The target is an FMN-binding protein from Fusobacterium: MKKIILIGLMLLWSLLSFAERKEASAMGFKDEIRVILDMQGGKIVSIEVQHRDPERVAGPAIQQLKQEILSKQSVDVDDIAGATATSQGLRQAVQKAMEK

The starting binder is an antibody Fv: VH: EVQLVESGGGLVQPGGSLRLSCAASGFTLRGFYMNWVRQAPGKGLEWVGEILSLPLVTTTHYAESVKGRFTISRDDSKNSLYLQMNSLKTEDTAVYYCARLFLNLDPDVPEDERKYPWGQGTTVTVSS VL: DIVMTQTPLSLSVTPGQPASISCKSSQSLDDGYGYIFLNWVLQKPGQSPQRLIYEASNRDSGVPDRFSGSGSGTDFTLKISRVEAEDVGVYYCMQGLTGLTFGQGTKLEIK

In silico complex, binder last:
């Protein structure tokens, strides 16, 4: 009984120790792009993006870049043509968040 | 030089189908919203639809007048845009342009990438 | 779809005189952060259309400074301070917020 409860608490504590939320911002096209990274074991598990760039062009670009960054686990991905400022802002924000 | 060239127009009966092509040169279609716009004889410009195709993300939108009948696609290996037109009506008679509209969020982008090219158009006539 | 309404639909102007074209949208084209999804397009006789103004007020490269755009929300205006013979054609406003929609066009002619 005590060993099972202790093992359960240690497993929960280990999960909490590996789970982190990291935030940063960088300039996009007309305003800052803010990212919130969910980290687990030093890896990005999800990227939440808040932005005020024109959604019709910036939305698809952000969606594409998020998938590439998650797959590669790196911001070393190409900017999206026609949305370079948005792309650079997102990549810079993710880089800053990872470095915290 | 940035250029768009439409082809595939012609005479077709109501209820028929036709596929238009738009070949791009001087830039890569990927990463830009590409559009079809039409102009009936003696009338104004009417947007038909748009496509943005990125490696992992594709979005399309259509004017209500063509939704369900027209499909926009692209072939990146040929740097070409297509308009598949089905269930054609006499009201679809027009010159069809492909165009790069409203794309540039990059104030530092070189002048040639800021250009918003339109093709010369291809004529579709839907008549009995 | 957002409806775009232009007035007037036809305009005859003596060379050197000003011209003004109004465009109204059925809903706001302002994103609340200063980005305005309104463009002006010119189709000269026998030519493909070309963009003149983006974001309601910014001239495209090579567009003479006698062209100016203004407005926000649902009301927009294109002005030509001194009309020249080369300005003849059909002027369209176009929204880019949800899909694209053109106004009916304004035909500019020289008296």
């Amino acid at each position: 009984m005590k060993k099972i409860i202790l093992i359960g608490l240690m497993l929960l504590w280990s999960l909490l120790s590996f789970a982190e939320r990291k935030e940063a911002s960088a300039m996009g096209f007309k305003d800052e792009i803010r990212v919130i990274l969910d980290m687990q074991g030093g890896k990005i598990v999800s990227i939440e993006v808040q932005h005020r760039d024109p959604e019709r062009v910036a939305g698809p670009a952000i969606q594409q870049l998020k998938q590439e960054i998650l797959s590669k686990q790196s911001v070393d991905v190409d900017d999206i043509a026609g949305a370079t400022a948005t792309s650079q802002g997102l990549r810079q924000a993710v880089q800053k968040a990872m470095e915290k | 030089e940035v250029q768009l060239v439409e082809s595939g127009g012609g005479l077709v009966q109501p209820g028929g189908s036709l596929r238009l092509s738009c070949a791009a040169s001087g830039f890569t279609l990927r990463g830009f919203y590409m559009n079809w716009v039409r102009q009936a004889p003696g009338k104004g410009l009417e947007w038909v639809g748009e496509i943005l195709s990125l490696p992992l993300v594709t979005t399309t939108h259509y004017a209500e007048s063509v939704k369900g009948r027209f499909t926009i696609s692209r072939d990146d290996s040929k740097n070409s845009l297509y308009l598949q037109m089905n269930s054609l009506k006499t009201e679809d008679t027009a010159v069809y342009y492909c165009a790069r509209l409203f794309l540039n969020l990059d104030p530092d982008v070189p002048e040639d990438e800021r250009k918003y090219p339109w093709g010369q158009g291809t004529t579709v006539t839907v008549s009995s | 779809d957002i409806v775009m309404t232009q007035t007037p639909l036809s305009l005859s102007v003596t060379p050197g005189q000003p011209a003004s074209i109004s465009c109204k949208s059925s809903q706001s084209l302002d994103d609340g952060y200063g980005y305005i999804f309104l463009n002006w397009v010119l189709q000269k006789p026998g030519q493909s259309p070309q963009r003149l103004i983006y974001e309601a007020s910014n001239r495209d490269s090579g567009v003479p400074d006698r062209f100016s755009g203004s407005g926000s929300g649902t009301d927009f205006t294109l002005k030509i301070s001194r009309v020249e013979a080369e300005d003849v054609g059909v002027y369209y406003c176009m929204q880019g917020l949800t899909g694209l929609t053109f106004g009916q066009g304004t035909k500019l002619e020289i008296k």

The site includes a helical stretch of the target from Arg56 to Gln67, flanked by loops around Phe29, Pro54 and Gly82. Binder residues are marked VH or VL, unmarked residues belong to the target, and numbering runs sequentially along each chain. All structures and effects on binding are a model's predictions, not measurements. Each trial is compared with the best design so far, the reference, initially the starting binder.

Trial 1. Does VH E50Y/L103Y make a better or worse predicted binder?

Result: Neither; it stays comparable. VH Tyr50 only grazes Arg56, where glutamate formed a salt bridge, and VH residue 103 loses its faint contact with Val57 and Gly82. Contacts shift elsewhere too, with VL Tyr33 reaching Lys30 and VL Phe37 reaching Arg56, which may compensate.

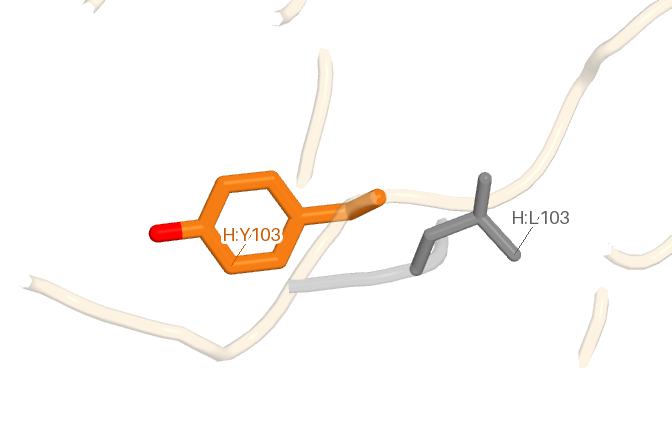
VH L103Y, old side chain gray and new orange, with no target residue (blue in close-ups) near enough to draw. Only one of the repeated predictions is pictured each time, with dashes for its possible hydrogen bonds; the discussion ignores those that don't recur across predictions.

Trial 2. Is VH L54R/VL G96K predicted to help, hurt or be neutral?

Result: It hurts greatly. VH Leu54 rests against Pro60, Gln64 and Ile80, and VL Gly96 lies beside Arg56; the variant cannot be placed reliably. A charge on that largely nonpolar patch, or lysine near a positive arginine, could be responsible.

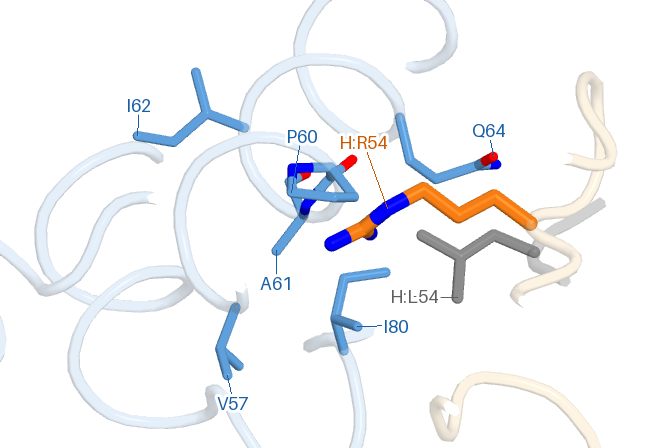
VH L54R, overlaid on the reference pose, with target Pro60, Gln64 and Ile80.

Trial 3. What is the modelled binding outcome of VH L54Y?

Result: Essentially unchanged binding. Tyrosine keeps leucine's contacts with Pro60, Gln64 and Ile80, although some contacts elsewhere lapse. Its ring seems an adequate substitute for leucine's hydrophobic surface.

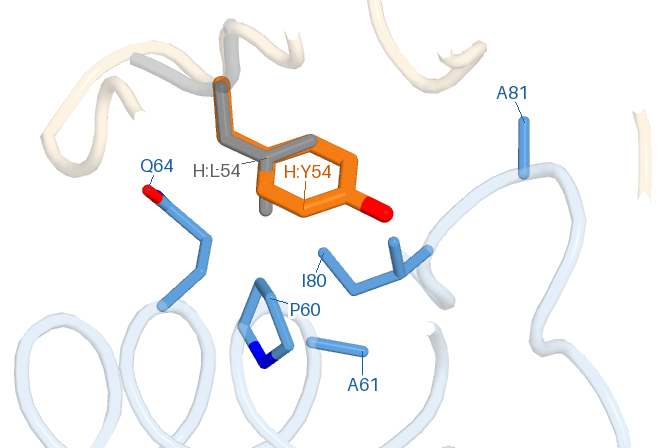
VH L54Y beside target Pro60, Gln64 and Ile80.

Trial 4. Does VH L54E/VL Y35R improve predicted binding over the reference?

Result: No, it declines. Charged side chains replace both the leucine over Pro60 and the tyrosine against Phe29, Lys30 and Pro54. No dependable arrangement emerges, and either mutation could contribute.

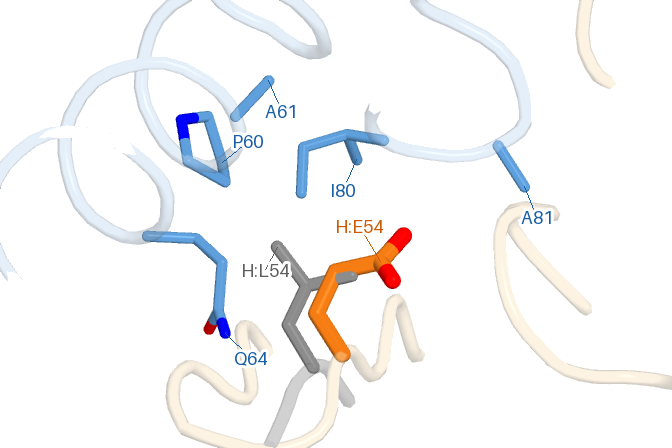
VH L54E with target Pro60, Gln64 and Ile80.

Trial 5. Should we expect a better or worse binder from VH Y33F/L105V?

Result: Neither; it is comparable. VH Phe33 still covers Arg56 and Val57 but lacks the hydroxyl that bonded to the Arg56 backbone. VH Val105 still meets Phe29, Pro54 and Val57 but loses a backbone hydrogen bond to Gly82. With packing preserved, these bonds appear dispensable.

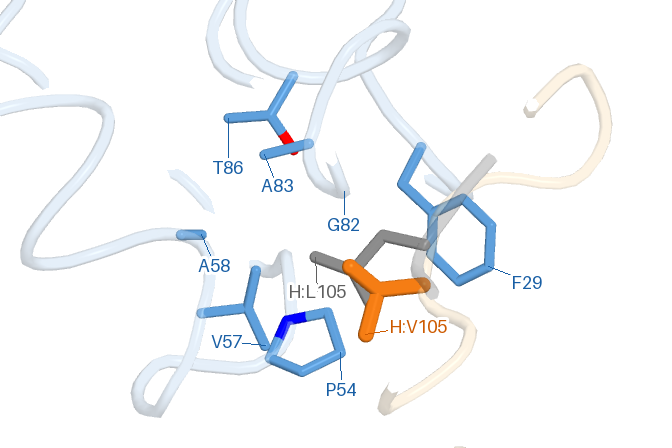
VH L105V among target Phe29, Pro54, Val57 and Gly82.

Trial 6. How does VH L54S/VL Y35Q rate in the model: helpful, harmful or neutral?

Result: Harmful. Smaller polar side chains take over the positions facing Pro60 and Phe29, and the binder's placement becomes uncertain. Lost hydrophobic packing is a plausible cause.

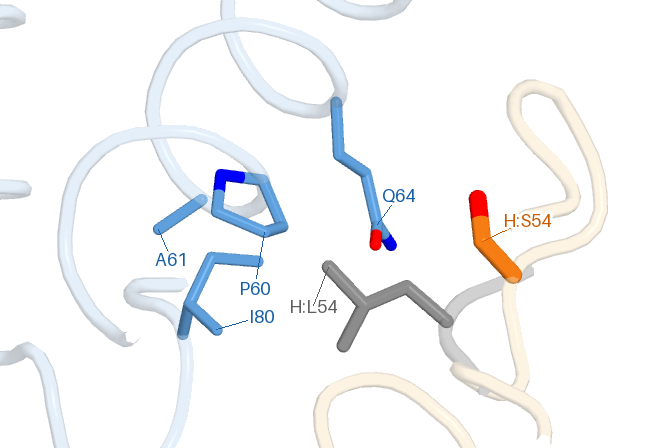
VH L54S near target Pro60, Gln64 and Ile80.

Trial 7. How would you characterise predicted binding after VH Y33R/V57L?

Result: Severely impaired. In the reference, VH Tyr33 lies against Arg56 and Val57, while VH Val57 fits against Pro60, Gln63 and Gln64. The variant has no trustworthy structure, so repulsion from Arg56 and crowding by the larger leucine remain conjectures.

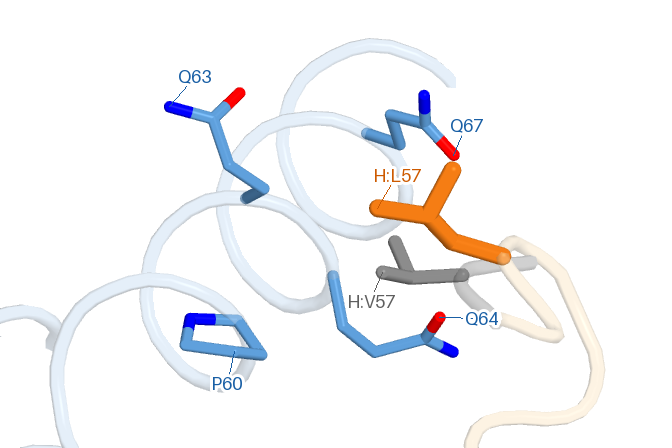
VH V57L with target Pro60, Gln63 and Gln64.

Trial 8. Is computed binding stronger with VH L54G?

Result: No, it is weaker. Glycine removes the side chain covering Pro60, Gln64 and Ile80, and the model settles on no clear complex. This lone mutation suggests that the patch needs filling.

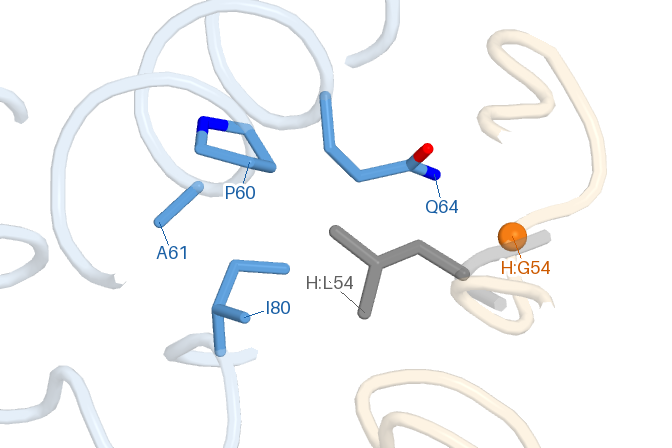
VH L54G facing target Pro60, Gln64 and Ile80.

Trial 9. Does VH L56Q give a better or worse modelled binder?

Result: Neither. Glutamine, like leucine, lies along Gln64 and Gln67 and keeps the hydrogen bond from its own backbone to Gln64. These polar neighbours apparently do not require a hydrophobic partner.

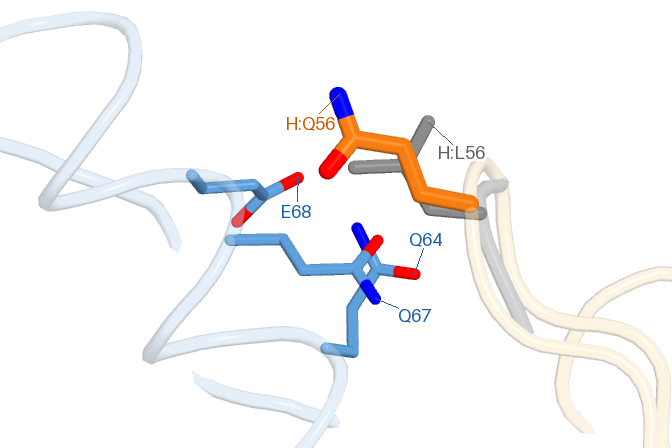
VH L56Q beside target Gln64, Gln67 and Glu68.

Trial 10. Is VH L56T/VL G96D expected to help, hurt or be neutral?

Result: Neutral. VH Thr56 keeps the backbone bond and trades packing for side-chain hydrogen bonds to Gln64 and Gln67. VL Asp96 only brushes Arg56, forming no salt bridge despite its complementary charge.

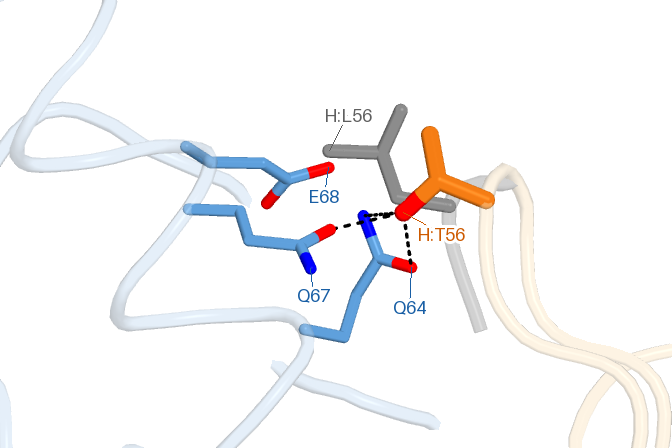
VH L56T with target Gln64, Gln67 and Glu68.

Trial 11. What happens to computed binding with VH L52E?

Result: It is impaired. VH Leu52 sits on Pro60, whereas the variant's position is unresolved. A carboxylate is probably a poor partner for proline's nonpolar ring.

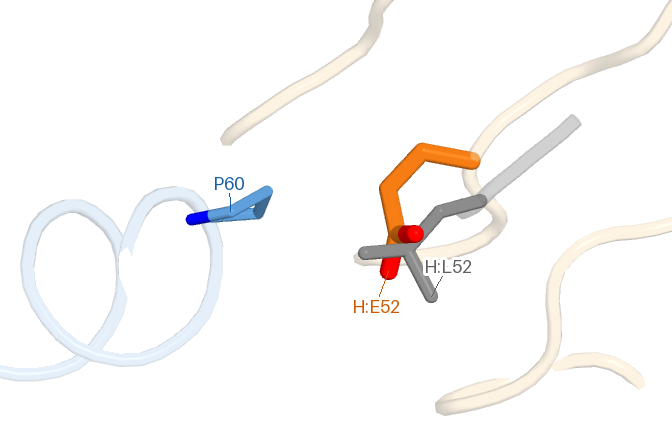
VH L52E next to target Pro60.

Trial 12. Does VH P55Q/VL E55D improve on the reference's predicted binding?

Result: No, it is on a par. VH Gln55 makes less contact with Gln64 than proline did, and the shorter VL Asp55 loses the salt bridge to Lys30. Neither interaction seems essential.

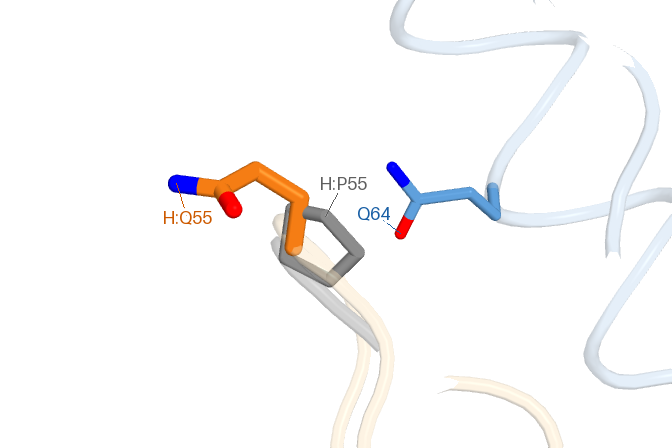
VH P55Q beside target Gln64.

Trial 13. Is the VH E50R variant a better or worse predicted binder?

Result: A worse binder. The salt-bridge partner of Arg56 becomes positive, and no reliable complex is found. Since tyrosine is tolerated here in trial 1, repulsion is a likelier explanation than the missing bridge alone.

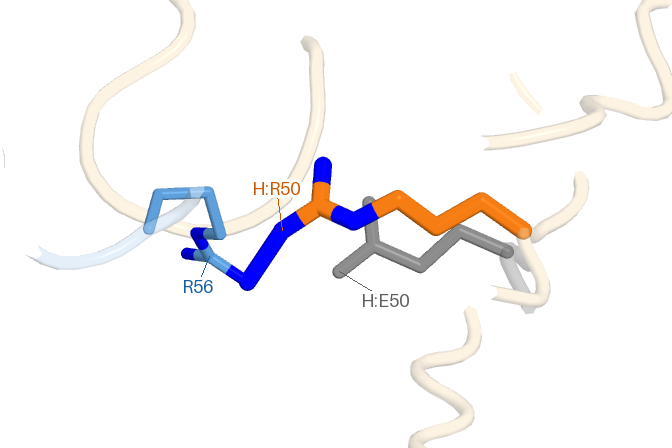
VH E50R with target Arg56.

Trial 14. Does VL G96T help, hurt or leave modelled binding alone?

Result: It helps, and this variant becomes the reference. Where glycine scarcely reached Arg56, VL Thr96 hydrogen-bonds to it through its own backbone, perhaps because threonine steadies the loop. The gain comes despite lost contacts from VH Phe32 to Ala81, VL Tyr35 to Pro54 and VL Glu55 to Lys30.

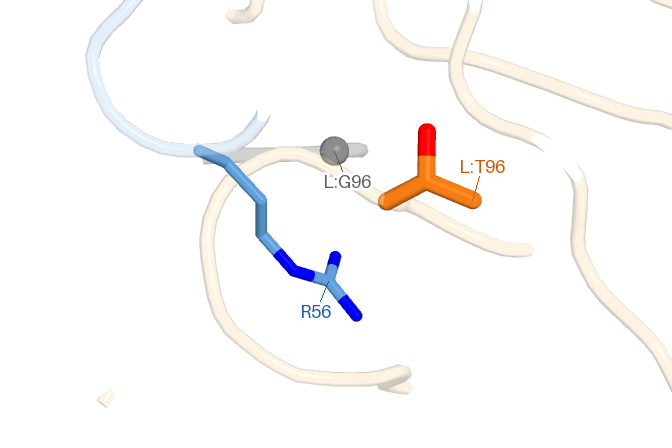
VL G96T beside target Arg56.

Trial 15. With VL G96T carried forward, what is the predicted binding outcome of VH L54T?

Result: Greatly impaired binding. Threonine hydrogen-bonds to Gln64 but gives up leucine's packing against Pro60 and Gln64. A polar bond apparently cannot replace hydrophobic bulk here.

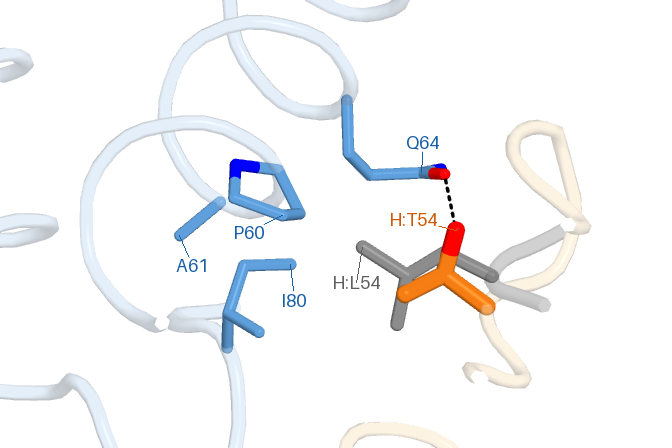
VH L54T near target Pro60, Gln64 and Ile80.

Trial 16. Does VL Y35I strengthen computed binding?

Result: No, it stays level, and the mutation is not kept. VL Tyr35 has no persistent target contact in this reference, and isoleucine makes none either.

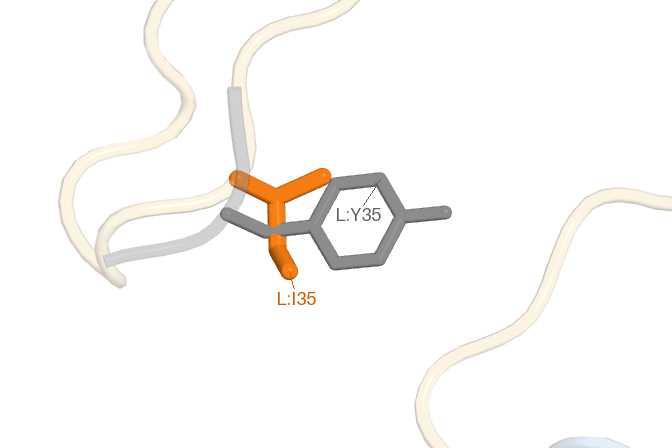
VL Y35I, with no target residue near enough to draw.

Trial 17. Would you expect a better or worse binder from VH Y33R?

Result: A far worse predicted binder. VH Tyr33 leans on Arg56 and bonds to its backbone; with arginine, the docking becomes uncertain. Phenylalanine is tolerated in trial 5, so the likely problem is losing the ring or adding positive charge beside Arg56.

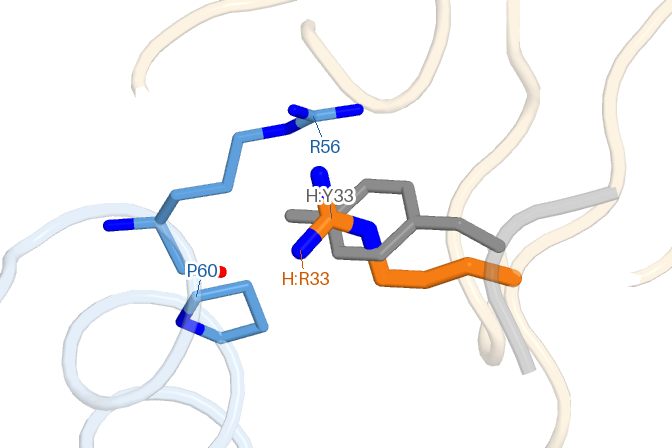
VH Y33R, overlaid on the reference pose, with target Arg56 and Pro60.

Trial 18. Is VH N104T/VL Y35I predicted to help, hurt or be neutral?

Result: It helps, and both mutations are kept. VL Ile35 now meets Phe29 and VL Tyr33 gains contact with Asp31, while VH Thr104 only skims Val57 and Gly82, where asparagine rested on Gly82. VL Y35I alone is neutral, so VH N104T seems to contribute, by itself or in combination, though its own contacts do not explain how.

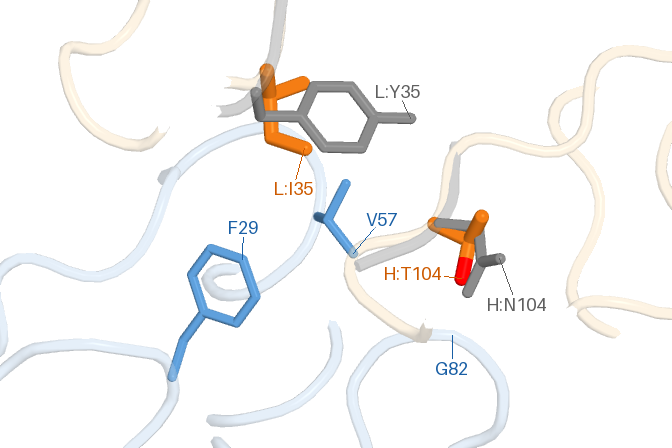
VH N104T/VL Y35I with target Phe29, Val57 and Gly82.

The best design overall carries VH N104T and VL Y35I/G96T, and is predicted to bind far better than the start: VH: EVQLVESGGGLVQPGGSLRLSCAASGFTLRGFYMNWVRQAPGKGLEWVGEILSLPLVTTTHYAESVKGRFTISRDDSKNSLYLQMNSLKTEDTAVYYCARLFLTLDPDVPEDERKYPWGQGTTVTVSS VL: DIVMTQTPLSLSVTPGQPASISCKSSQSLDDGYGIIFLNWVLQKPGQSPQRLIYEASNRDSGVPDRFSGSGSGTDFTLKISRVEAEDVGVYYCMQTLTGLTFGQGTKLEIK

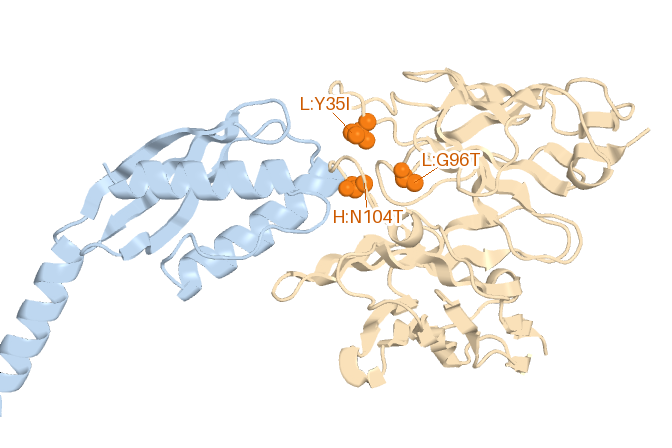
The final complex, target pale blue and binder pale orange, with side chains that differ from the start as orange spheres.

The predictions favor a binder that covers the target's Pro60 patch and surrounds Arg56. VH position 54 needs a large, mostly hydrophobic side chain, leucine or tyrosine, and VH position 52 prefers leucine to glutamate. Around Arg56, they favor an aromatic ring at VH 33, glutamate or possibly tyrosine at VH 50, and threonine at VL 96.

In the final model, the backbones of VH Leu56 and VH Val57 hold Gln64, while VH Leu105, VH Asp106 and VL Tyr33 engage the flanking loops. VH Thr104 with VL Ile35 is a favored pair, and VH 56 accepts polar replacements. The changes to avoid are small or charged residues at VH 54, negative charge against Pro60, and positive charge near Arg56.